The surface covered by this nanobody, on a DNA packaging protein from Eubacteriales, combined a hydrophobic and aromatic helical patch with neighboring loops rich in charged residues. Every structure and effect on binding described here was a plausible estimate from computational prediction, and none was measured.

Target: MIITLEEAKNLLRVDFEEDNGLIQTLINTIPQYLENKTGRPWDTDVINPLVKTLAGFLLKSWYDGSTPQLEKTIENIIATLTPMAR

Starting nanobody: QVQLQESGGGLVQAGGSLRVSCAASGRSISSYIVAWFRQAPGKEREFLAAMTRSGFPAYGDSVRGRFTISRDYAKNSVDLQLDGLRPEDTAVYYCAAIDLTRGGSGKRRYVYWGQGTQVTVSS

Here is the predicted structure of the unmutated complex.
Amino acid sequence: MIITLEEAKNLLRVDFEEDNGLIQTLINTIPQYLENKTGRPWDTDVINPLVKTLAGFLLKSWYDGSTPQLEKTIENIIATLTPMAR
Amino acid sequence: QVQLQESGGGLVQAGGSLRVSCAASGRSISSYIVAWFRQAPGKEREFLAAMTRSGFPAYGDSVRGRFTISRDYAKNSVDLQLDGLRPEDTAVYYCAAIDLTRGGSGKRRYVYWGQGTQVTVSS
């Protein structure tokens, strides 16, 4: 598992329960999203720290809303991971 | 601040399709996380799908593969295409616009609900 609900809620600064289902749904989407973007699975026994950082930025983008800087950061990390996927 | 109007519900035969729409007035629907829920009589409200502010779609497990969420900028709406409908899908379908703002050290959550649209699937 790349990121847990509790880790996600901490980084998103969410202390209420009403969005637990939504946040969990976004978390569950991350592995397939990254596999589609990079061409390999990342939900492995040992999680690459850069992949966990990227998961956090994706959740911030999706849940909090994005900025141009956040979008560029996400794109740069995906580009870095893509050569590694080969 | 935003007002939501659902439409597109109705009666359809099993195996059929419907498209329900959540149109926003007052503000751009892209300013919100927009989620679709449904509620059948005597049951709890069920999360179906959400469109994030960045335009990323997310789906609940029960509807993955059958329902498709999309955003229509021209109509200022978030739509849910309902395919392969079954009698068990009979419910009132609601959209919600979720506004998140910073409140102190955490987030404040405000939700604008539509009135709902009835979907009835006959056998």

Numbering ran sequentially along each chain, with no antibody scheme. Binder I33 in CDR1 and framework F47 rested on target L22, while T52 and F56 in CDR2 met target W62. In CDR3, L100 lay against target Y63, and K107 and R109 formed salt bridges with target D64 and D19. Each candidate was made from the parent, the best design up to that point.

With the starting design as parent, the CDR2 changes T52F and Y59Q kept predicted affinity at about baseline. T52 had packed only on target W62, whereas the phenylalanine also reached L22, L26 and Y63. Binder I33 lost its contact with L22, so the ring may have traded one hydrophobic contact for another. Position 59 grazed target T25 either way. The parent was retained.

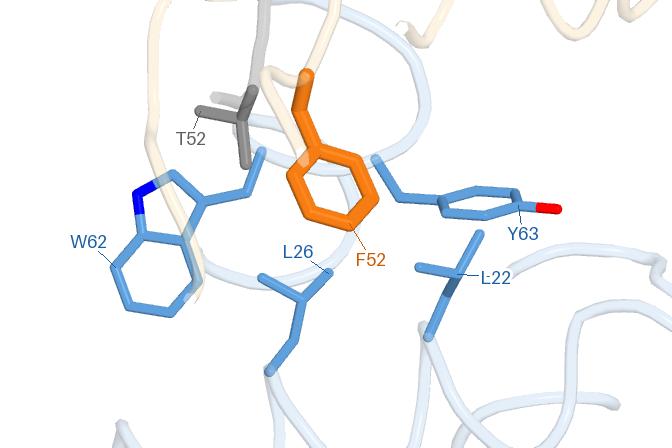
T52F near target L22, L26, W62 and Y63, with the old side chain in gray, the new one in orange and target residues in blue. Only one of the repeated predictions is pictured each time, with dashes for its possible hydrogen bonds; the text goes by what most predictions agree on, which may be fewer bonds.

K107R and R109F in CDR3: probable large impairment in modelled binding. The candidate could not be placed reliably on the target. In the parent, K107 had bonded to the backbone of target L12 and R13 and paired with D64, while R109 paired with D19. Phenylalanine could not supply that charge, and arginine may have fitted the lysine's site poorly.

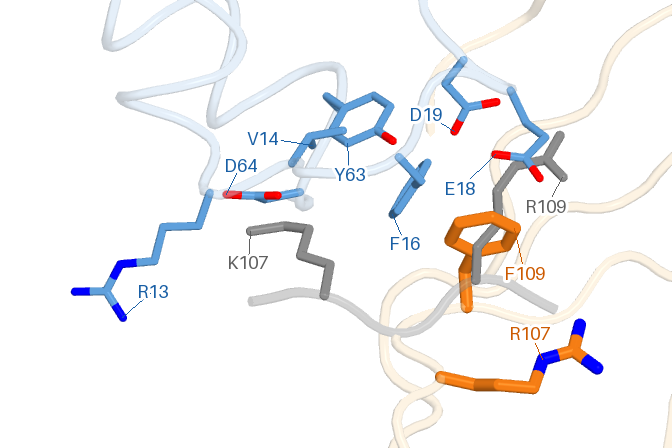
R109F and K107R, laid onto the earlier design's pose, near target R13, F16, D19 and D64.

With I33W, T52N and Y59E, the binder was predicted to grip the target far worse, and its pose became uncertain. Tryptophan may have crowded the space that I33 had filled against target L22 and Y63. Asparagine also put a polar amide beside target W62, and glutamate added charge at the margin near T25.

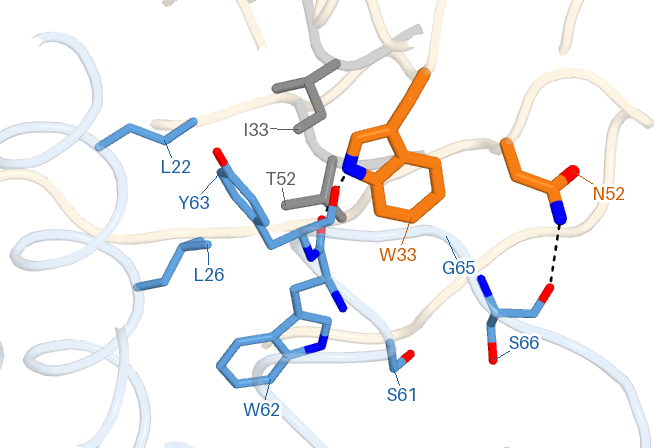
I33W and T52N near target L22, W62 and Y63.

Expected affinity after R53S, A58Y and L100Y stood far below that of the parent, with no dependable binding arrangement. R53 had hydrogen-bonded to the backbone of target D64. The tyrosines added bulk where A58 had skimmed target T25 and L26 and where L100 had packed on Y63, so crowding was a possible cause.

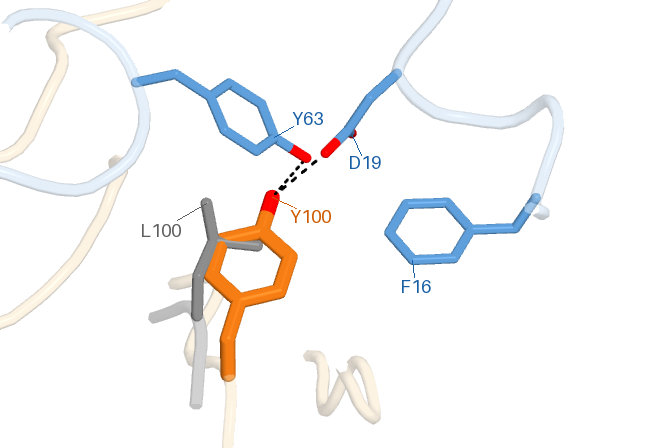
L100Y near target F16, D19 and Y63.

Against the parent, F56V and L100I raised predicted affinity. F56 had spanned target T29, Y33 and W62; the smaller valine kept Y33 and W62, and I100 still packed on Y63. Binder A58 settled onto target T25 and R53 gained a hydrogen bond to the Y63 backbone, although K107 lost its contacts with R13 and Y63. Compact β-branched side chains may have let the loops seat better, but neither change was tested alone. This candidate became the parent.

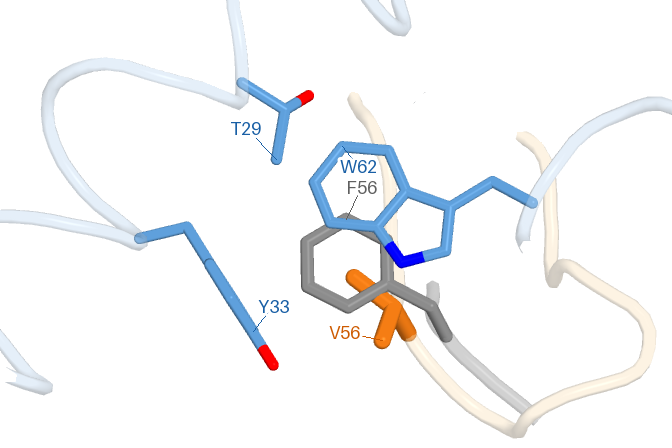
F56V near target T29, Y33 and W62.

S54A and R109K: a probable large setback for computed binding. Position 54 remained marginal to target S61 and W62, now also brushing E71. Lysine preserved the salt bridge with target D19 but lost the arginine's packing on F16 and E18, and binder R53 lost its bond to Y63. This suggested that positive charge alone was insufficient at 109, where the broad, flat guanidinium group might also matter.

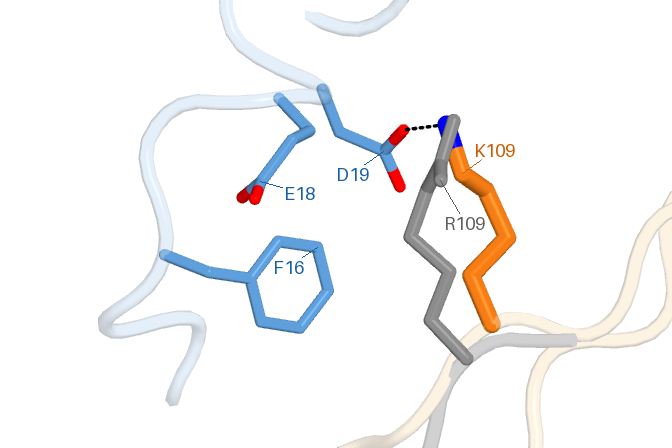
R109K near target F16, E18 and D19.

With P57K and I100P, the modelled grip was much weaker, and no trustworthy complex emerged. P57 had only grazed target T29, while I100 had rested on Y63. Removing a proline from CDR2 and adding one to CDR3 could have reshaped either loop.

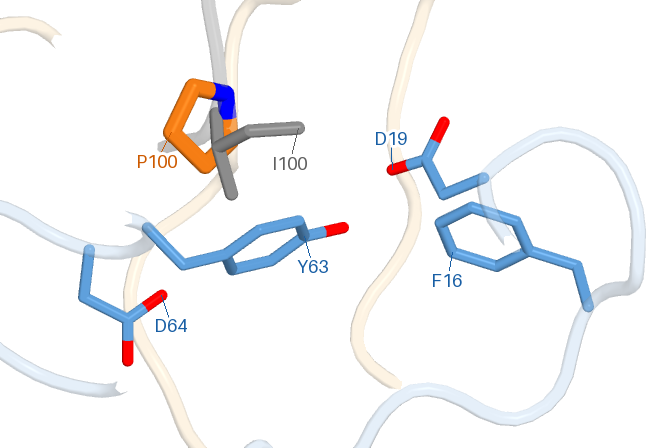
I100P near target F16, D19, Y63 and D64.

Predicted affinity after Y59F and R109Y fell far below the parent's, and the binder's placement was unresolved. Y59F removed only a hydroxyl at the fringe near target T25. R109Y seemed the likelier cause, since a neutral ring could not replace the salt bridge to target D19.

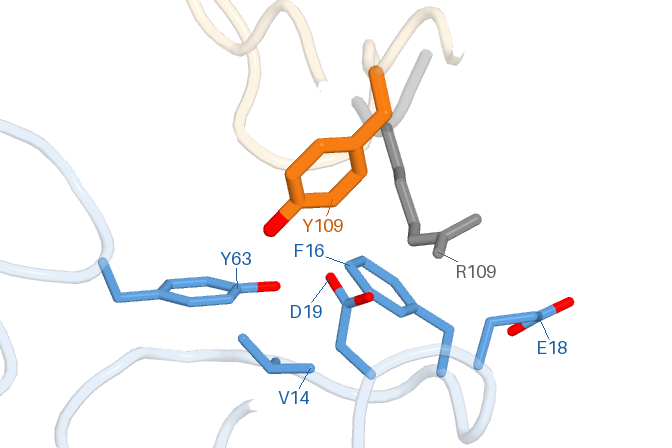
R109Y, overlaid on the earlier design's pose, near target F16, E18 and D19.

Relative to the parent, A58N, I100N and S105Y sharply lowered expected affinity, leaving no credible pose. Polar amides replaced the nonpolar side chains that had packed on target T25 and Y63, where shedding water might have been costly. The tyrosine added bulk to a CDR3 position that had scarcely reached target R13.

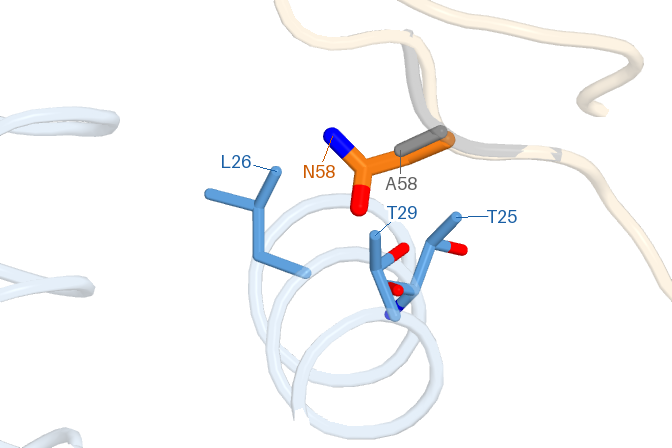
A58N, superimposed on the earlier design's pose, near target T25, L26 and T29.

T52I, V56M and A58S: a large predicted impairment. The binder found no settled position. All three CDR2 sites had packed on the helical patch: T52 on target W62, V56 on Y33 and W62, and A58 on T25. Greater length at 52 and 56, with a hydroxyl at 58, may have disturbed their joint fit.

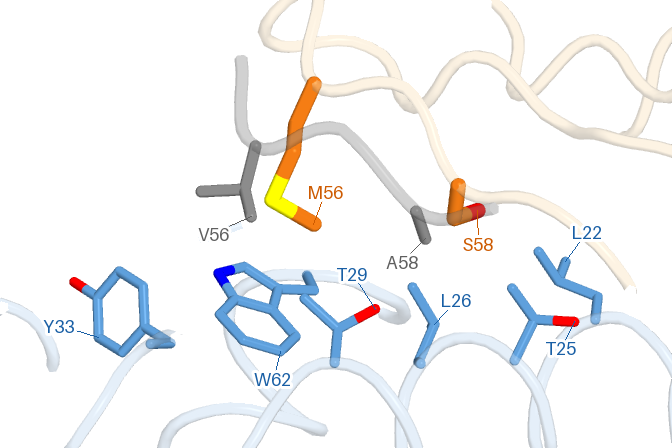
V56M and A58S near target T25, T29, Y33 and W62.

With T52S and V56R, the binder was expected to hold the target far less well, and its docking was unreliable. Serine lacked the threonine's methyl group beside target W62. Arginine placed a long, charged side chain where valine had met Y33 and W62, plausibly a poor match for that patch.

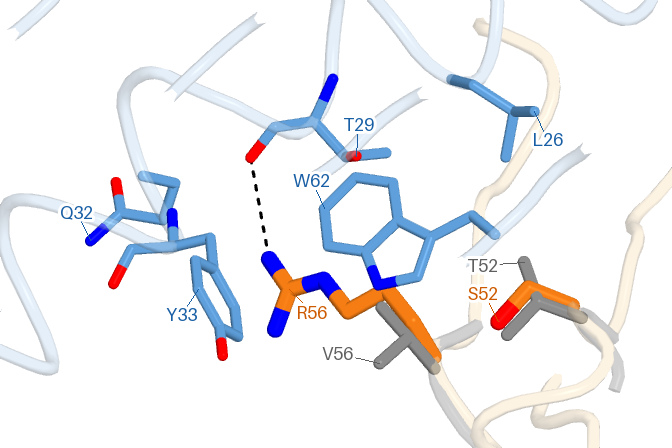
V56R and T52S near target T29, Y33 and W62.

Computed affinity after S54V and R108L stood above that of the parent. S54 had hardly reached target S61 and W62, but valine packed on W62, adding nonpolar surface against the indole. Position 108 in CDR3 had no lasting target contact with either residue. The new packing offered the more direct explanation, though an indirect effect of L108 remained possible. Both changes were carried forward.

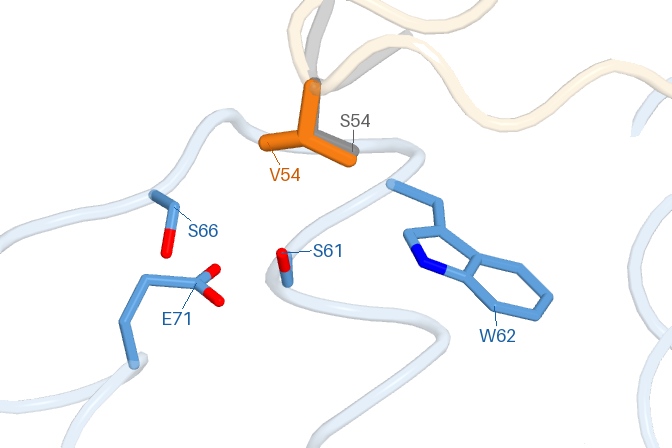
S54V near target S61, W62, S66 and E71.

Taking the new parent as baseline, D99R, T101V and V111A raised modelled affinity. None of these CDR3 positions touched the target steadily before or after, although binder F47 regained packing on target L22. Loop shape or the added positive charge might have helped, but the contacts did not establish a cause. This candidate became the parent.

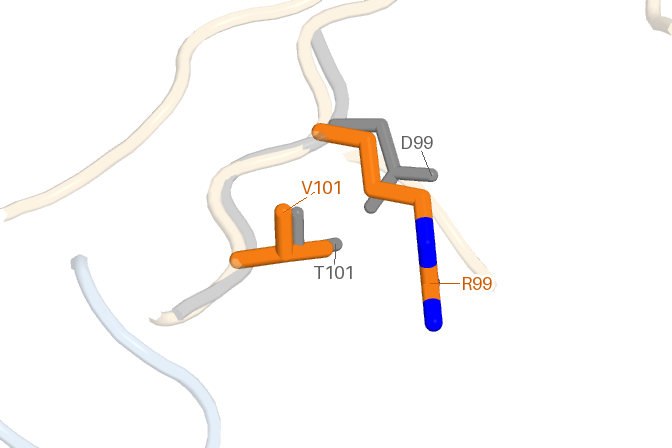
D99R and T101V, with no target residue close enough to be drawn.

V56I and R109S: probably a large loss in predicted binding. V56 by then packed only on target W62, and isoleucine reached Y33 as well. Serine still touched target F16, but lost E18 and had a hydrogen bond to D19 in place of the salt bridge. The missing arginine seemed to outweigh any added packing.

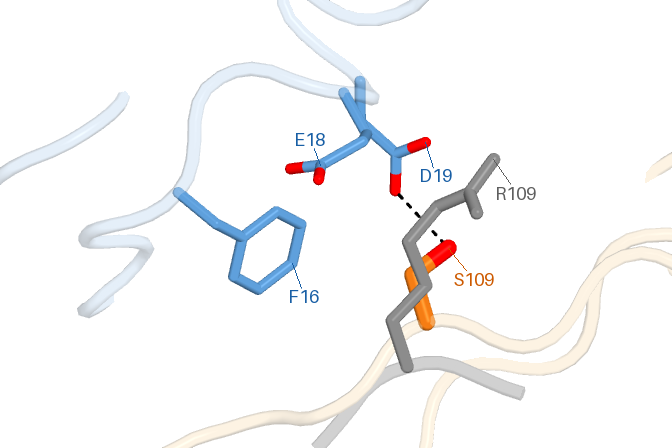
R109S near target F16, E18 and D19.

With V54D, I100L and L108R, the predicted hold on the target was weaker. Aspartate stayed against target W62 and hydrogen-bonded to S61, but its charge may have been unfavorable beside the ring and near acidic E71. The other changes restored starting residues: L100 still packed on target Y63, and R108 made no steady contact. The loss could not be assigned to one change.

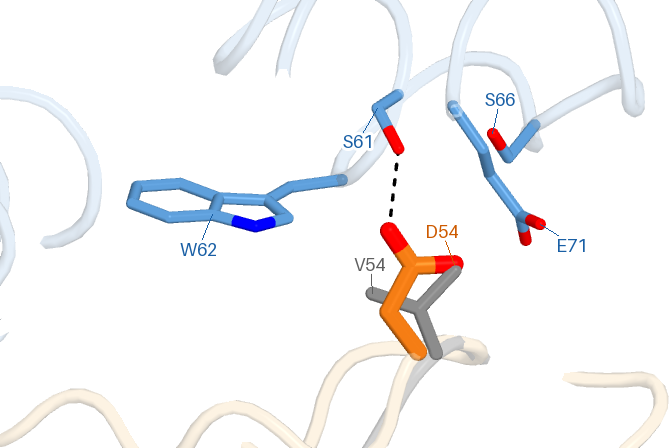
V54D near target S61, W62, S66 and E71.

Expected affinity after T52N and I100T stood below the parent's. The new residues kept their respective contacts with target W62 and Y63, and binder R53 even gained a backbone hydrogen bond with W62 and packing on D64. More polar side chains presumably made poorer partners for those aromatic rings.

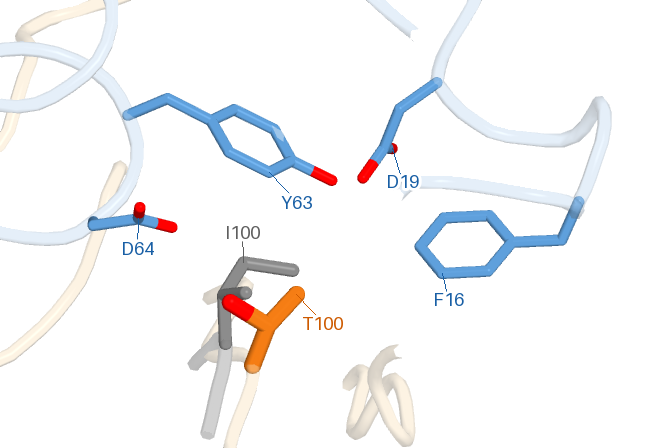
I100T near target F16, D19, Y63 and D64.

Compared with the parent, V56W and P57M lowered computed affinity. Tryptophan extended the packing from target W62 to T29 and Y33 and hydrogen-bonded to T29, while position 57 still only brushed T29. The added contacts did not explain the decline; bulk at 56 or loss of the proline's rigidity may have offset them.

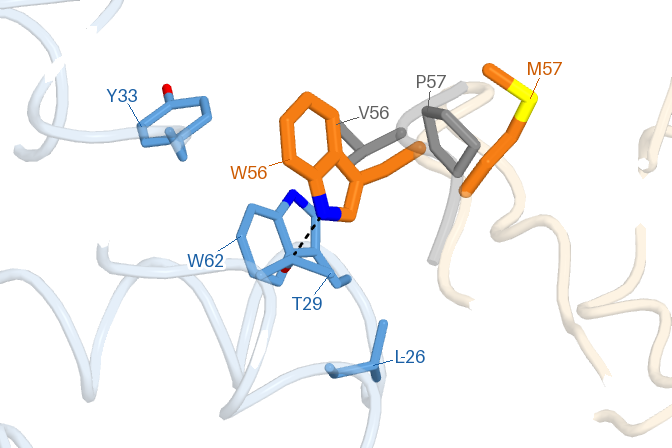
V56W and P57M near target T29, Y33 and W62.

The best design overall carried S54V, F56V, D99R, L100I, T101V, R108L and V111A. It had a confidently modelled interface and was predicted to bind far better than the start.

Final nanobody: QVQLQESGGGLVQAGGSLRVSCAASGRSISSYIVAWFRQAPGKEREFLAAMTRVGVPAYGDSVRGRFTISRDYAKNSVDLQLDGLRPEDTAVYYCAAIRIVRGGSGKLRYAYWGQGTQVTVSS

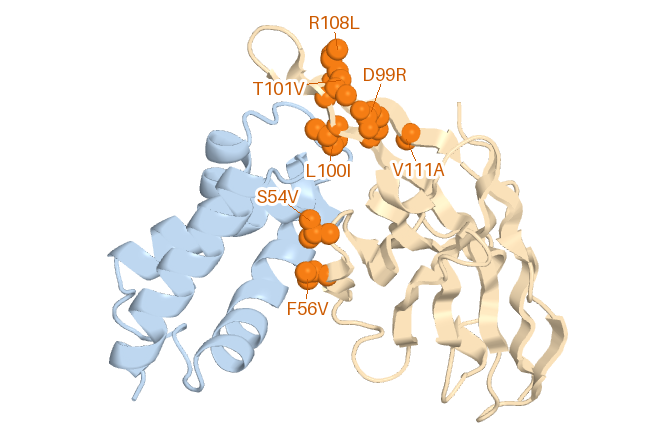
The whole final complex, with the target in pale blue, the binder in pale orange and side chains that differ from the start as orange spheres.

For this target, the predictions favored compact, largely nonpolar side chains on the helical patch: binder T52, V54 and V56 around target W62, I33 and I100 against Y63, and A58 on T25. Framework F47 covered target L22 and T25, and phenylalanine appeared tolerable at 52. At the charged loops, they favored keeping K107, which bonded to the backbone of target L12 and R13 and paired with D64, and especially R109, which paired with D19 while packing on F16 and E18. Every candidate that replaced R109 fared far worse, even with lysine. Although changes always came in groups, the predictions also argued against charge at 54 or 56, long or bulky side chains at 56 or 58, polar residues or proline at 100, and replacing P57.